The chemical problem at this site is to grip a surface of loops and strands where charged side chains lie among threonines, exposed backbone and a few hydrophobic groups. The target is a C1q domain-containing protein from Dreissena polymorpha, and the binder is a 70-residue minibinder. Every structure and change in binding described here is computed, not measured.

Target: MAFFLAEVSSVAFTACVSAQDVINIGHGQTIVFDQVYTNTGNSYKRTTGIFTAPMDGVYGFHLSVMVLDSNALYLNLVKNGEHFEGMAIYGNGRFTTVSEFWNIELAKGDDVWIRTDTNYIDGHLGTIHGWCHTQFSGFFIN

Starting binder, the initial working design: MKIFEEDLKDEEVRKLLKAGLKYAEEVLSMTYSEFKKKHPELIKKYSSKIYIVANTIGYALKEEAEEKKQ

Trial 1 changes E to Y at position 6 and D to N at position 7, in the binder's first helix. E6 forms a salt bridge with target R46, while D7 packs against target K45 and T47 and hydrogen-bonds to T47 and the backbone of R46 and T47. Predicted binding worsens sharply. No reliable pose emerges. Removing negative charge beside a basic loop may be responsible, but the mutations cannot be separated.

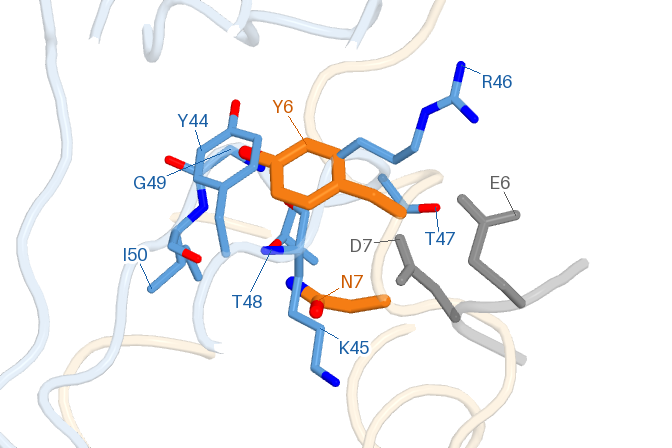
E6Y and D7N near target K45, R46 and T47, with old side chains gray, new ones orange and target residues blue. Throughout, dashed lines are the polar contacts of just the one model drawn; the description keeps to bonds found in a majority of the models.

Trial 2 changes Y to T at position 32, in the third helix, and I to V at position 52, in the fifth. Y32 rests on target G81, and I52 on target T30, I50 and W113. The pair helps predicted binding and enters the working design. Both positions keep their partners, and T32 adds a hydrogen bond to target R115. Binder K36 gains a salt bridge to target E82 and a hydrogen bond to the N80 backbone. Either mutation could account for the gain.

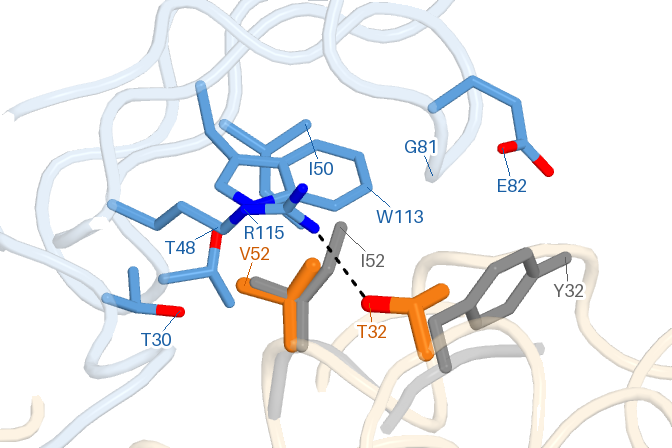
I52V and Y32T with target T30, I50, G81, W113 and R115.

Trial 3 changes V to L at position 52, where valine contacts target T30, I50 and W113. The modelled effect is reduced binding, so valine stays. The complex has no dependable pose, perhaps because leucine's branched end needs more room than the site offers.

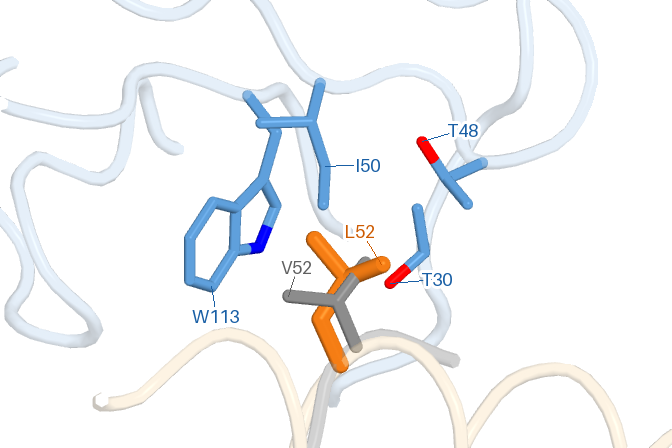
V52L beside target T30, I50 and W113.

Trial 4 changes the same valine, V to S at position 52. This makes a far better predicted binder, which becomes the working design. Serine gives up contact with target I50 but stays against W113 and hydrogen-bonds to T30, while binder N55 loses its bond to the T30 side chain. The site seems to suit a small residue that can pair with threonine's hydroxyl.

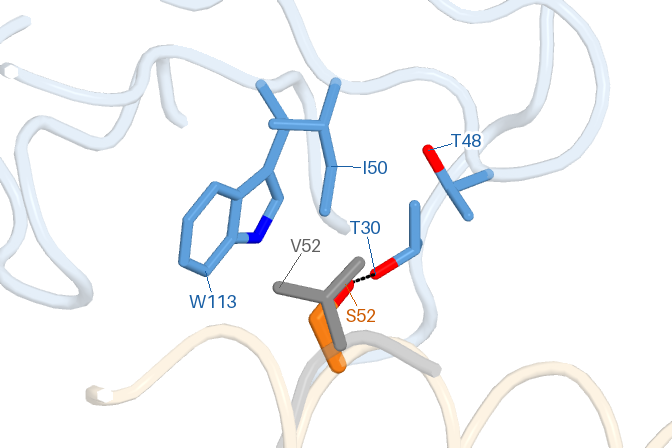
V52S beside target T30, I50 and W113.

Trial 5 changes I to L at position 3, an N-terminal loop residue lying against target T47. Predicted binding comes out about equal, and isoleucine is kept. Leucine only grazes T47, suggesting that close packing here contributes little.

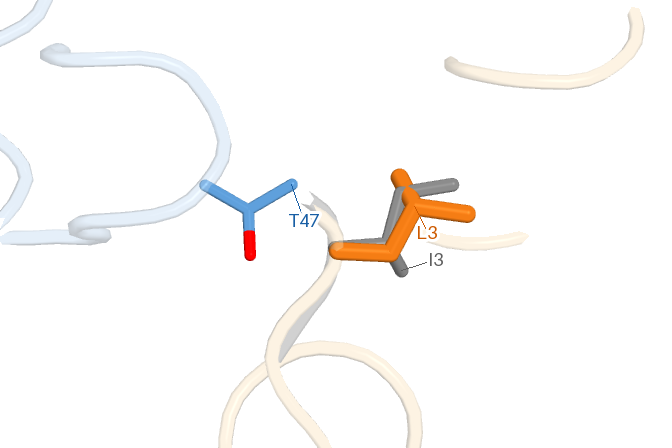
I3L next to target T47.

Trial 6 changes E to Q at position 6 and V to F at position 53. E6 pairs with target R46, and V53, in the fifth helix, sits on target T48. The combination is predicted to be highly detrimental. No trustworthy pose results. Glutamine cannot form a salt bridge and phenylalanine may crowd T48, so either could be the cause.

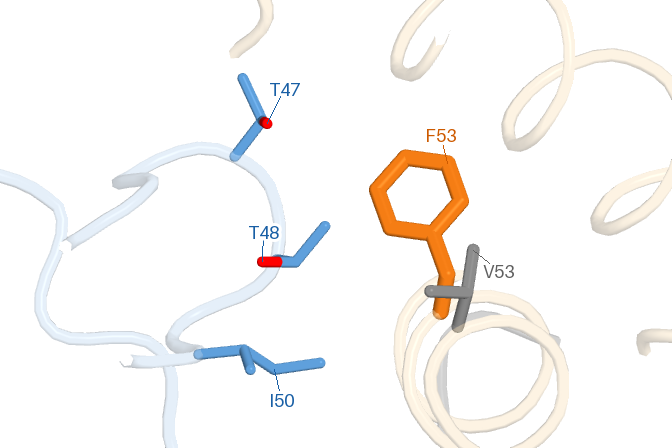
V53F near target T47, T48 and I50.

Trial 7 changes M to F at position 1, where methionine leans on target T47. Computed binding worsens. The ring hardly reaches T47, possibly because it cannot follow the surface as a flexible methionine can.

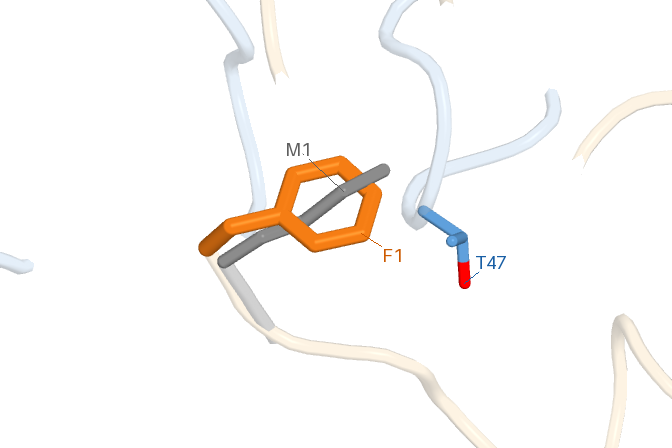
M1F next to target T47.

Trial 8 changes K to S at position 2 and D to Y at position 7. K2 hydrogen-bonds to target S18 and forms a salt bridge with D34, while D7 holds the target's K45–T47 loop. The pair badly hurts predicted binding. The placement becomes uncertain, plausibly because serine lacks lysine's reach and charge, tyrosine cannot reproduce the carboxylate's bonds, or both.

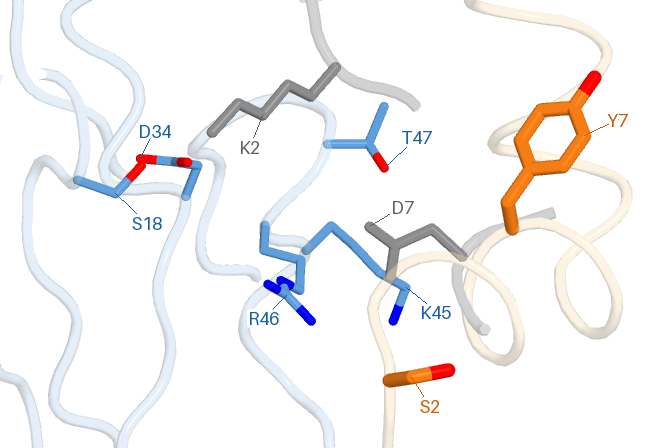
D7Y and K2S with target S18, D34, K45, R46 and T47.

Trial 9 changes F to E at position 4 and K to Q at position 49. F4, in the N-terminal loop, packs against target D34, R46 and T47 and hydrogen-bonds to T47 through the backbone. K49, in the fifth helix, lies on target I50 and forms a salt bridge with D111. Modelled binding is greatly reduced. There is no reliable pose to show whether losing the ring or the positive charge matters more.

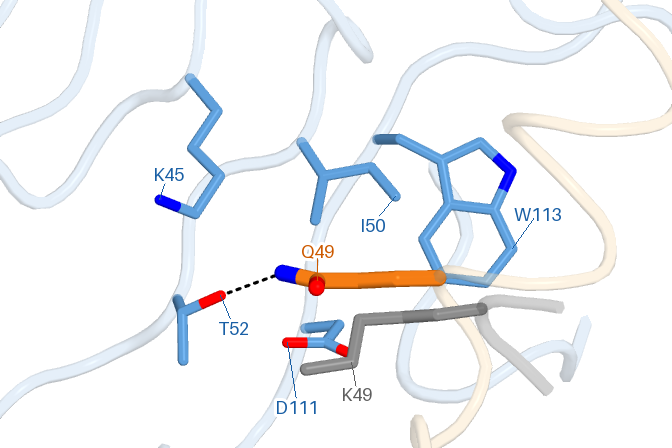
K49Q near target I50, D111 and W113.

Trial 10 changes K to N at position 2 and D to S at position 10, both in binder loops. K2 engages target S18 and D34, and D10 pairs with target K45. The result is a far poorer predicted binder. Its pose is unresolved. Each mutation removes a charge complementary to the target, a likely cost that cannot be divided between them.

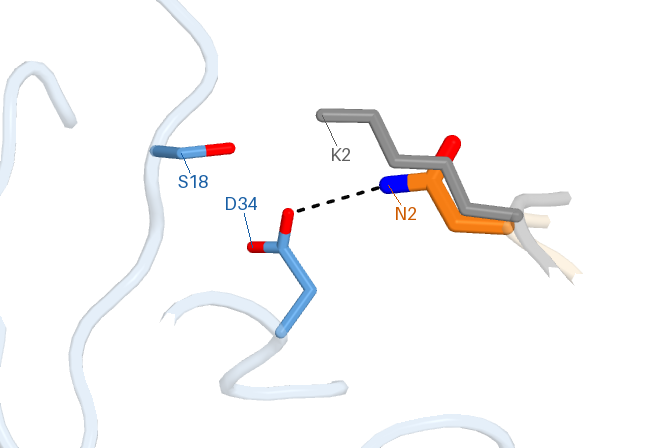
K2N near target S18 and D34.

Trial 11 changes K to E at position 49, the lysine touching target I50 and D111. Predicted binding comes out much weaker. No convincing pose is found. With this mutation alone, the likely explanation is that attraction to D111 turns into repulsion.

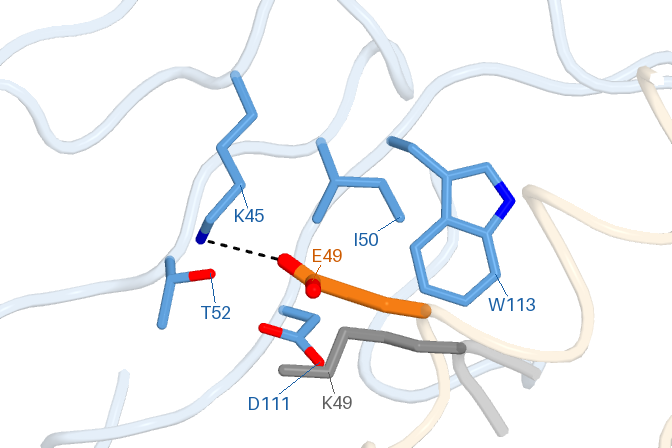
K49E near target I50, D111 and W113.

Trial 12 changes F to Y at position 4 and D to I at position 7. F4 covers target D34, R46 and T47, and D7 bonds to the R46–T47 stretch. Together they are predicted to be very detrimental. Y4 finds no lasting contact, I7 merely packs on T47, and binder K2 loses target S18 and D34. Isoleucine's side chain cannot hydrogen-bond, which may unseat the segment, though tyrosine's hydroxyl could also interfere.

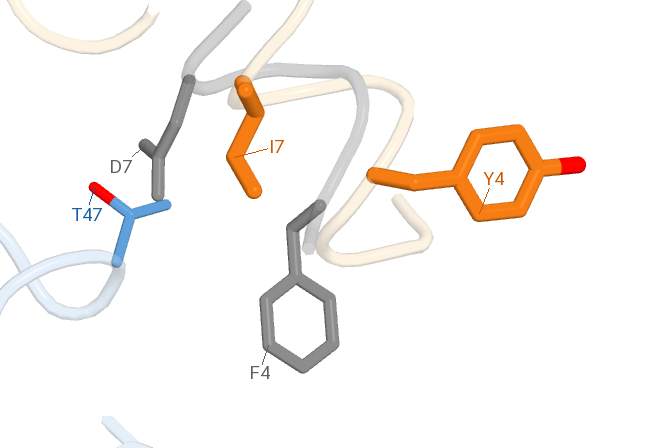
D7I and F4Y near target T47.

Trial 13 changes K to E at position 15 and T to F at position 32. K15, in the second helix, has no persistent target contact, and T32 by now only brushes target G81 and R115. Predicted binding improves, and both mutations join the working design. F32 lies against target G81 and E82, binder S48 gains contact with target N80, and E15 stays clear. Glycine leaves backbone exposed for a flat ring to cover, a plausible benefit, although an indirect effect of E15 remains possible.

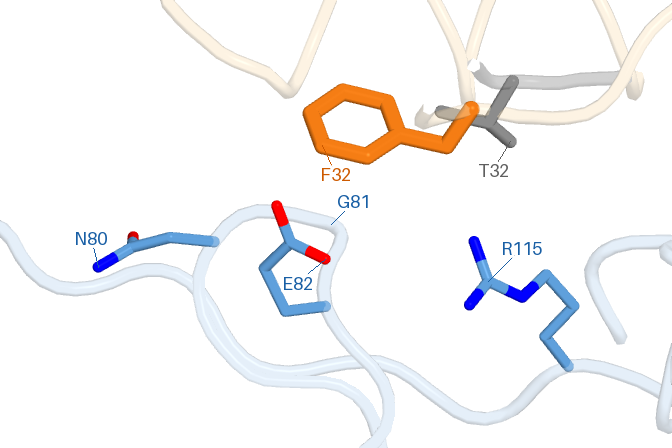
T32F beside target N80, G81, E82 and R115.

Trial 14 changes F to E at position 4 and F to Y at position 32. These rings contact target D34, R46 and T47, and target G81 and E82, respectively. The pair hurts predicted binding severely. Y32 keeps the same partners, whereas E4 trades its packing for a salt bridge to R46, and binder M1 and I3 leave T47. This points toward position 4 without isolating it.

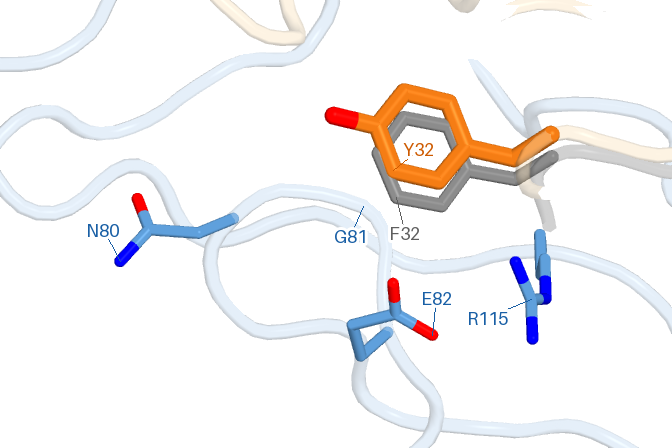
F32Y beside target N80, G81, E82 and R115.

Trial 15 changes only F to L at position 4, the ring against target D34, R46 and T47. Modelled binding falls steeply. Leucine touches only R46, the backbone bond to T47 disappears, and binder K2 loses target S18 and D34. Hydrophobicity alone appears insufficient, and the ring's shape probably positions the whole N-terminal loop.

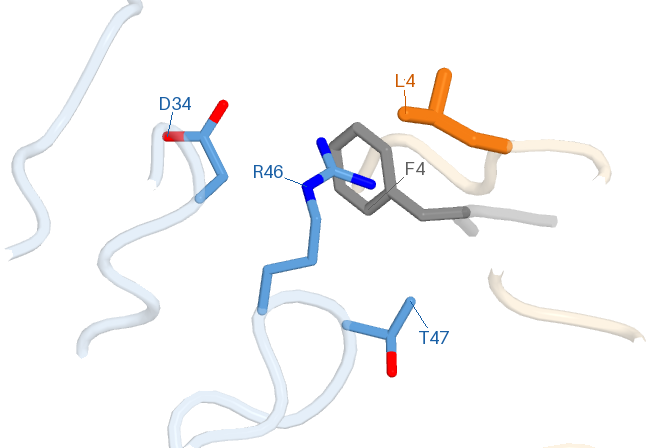
L replacing F4 among target D34, R46 and T47.

Trial 16 changes F to N at position 32, where the ring lies on target G81 and E82. This makes a poorer predicted binder. Asparagine hydrogen-bonds to the G81 backbone but loses the packing, which seems to be worth more in this design.

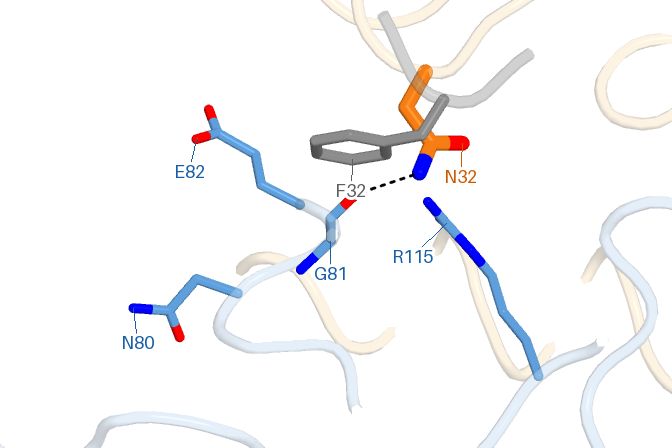
F32N beside target N80, G81, E82 and R115.

Trial 17 changes F to K at position 4 and D to W at position 7, whose original side chains both contact target T47 and its neighbors. Predicted binding comes out far weaker. K4 forms a salt bridge with target D34 while binder K2 loses its own, and W7 packs on T47 without hydrogen bonds. The new contacts apparently cannot replace the old, though each mutation's share is unknown.

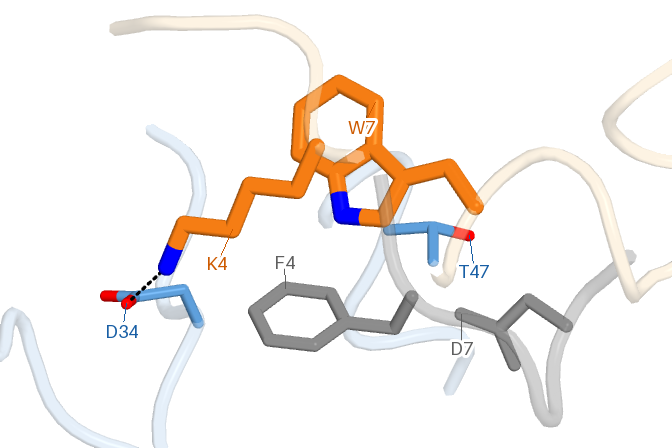
D7W and F4K with target D34 and T47.

The best design carries E15, F32 and S52. It has a confidently modelled interface and is predicted to bind far better than the start.

Best design: MKIFEEDLKDEEVRELLKAGLKYAEEVLSMTFSEFKKKHPELIKKYSSKIYSVANTIGYALKEEAEEKKQ

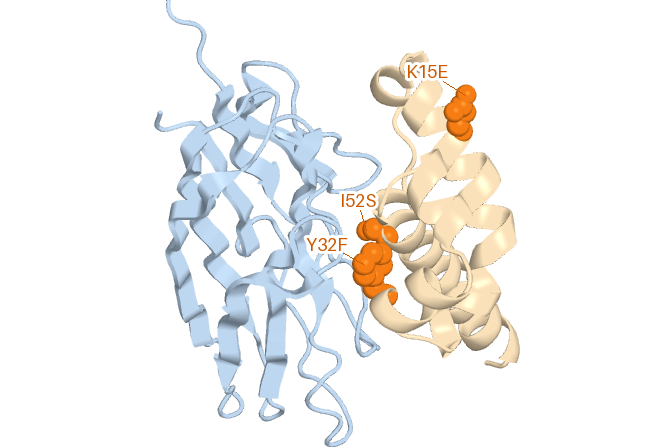
The complete complex, target pale blue and binder pale orange, with side chains that differ from the start as orange spheres.

The predictions favor a binder that holds the target's K45–T47 loop with phenylalanine at position 4 and flexible methionine at position 1. They also favor keeping acidic E6, D7 and D10 along that loop and basic K2 opposite target D34, although these residues are only tested in paired mutations. Elsewhere, they prefer lysine at position 49 facing target D111, a small hydroxyl side chain at position 52 beside target T30 and W113, and phenylalanine over asparagine at position 32 against target G81 and E82. Binder N55 and Y59 bond to target backbone between H27 and T30 but remain untested. The changes to avoid are replacing the ring at position 4, putting an acid at 49, adding bulk at 52, and stripping charges that complement the target.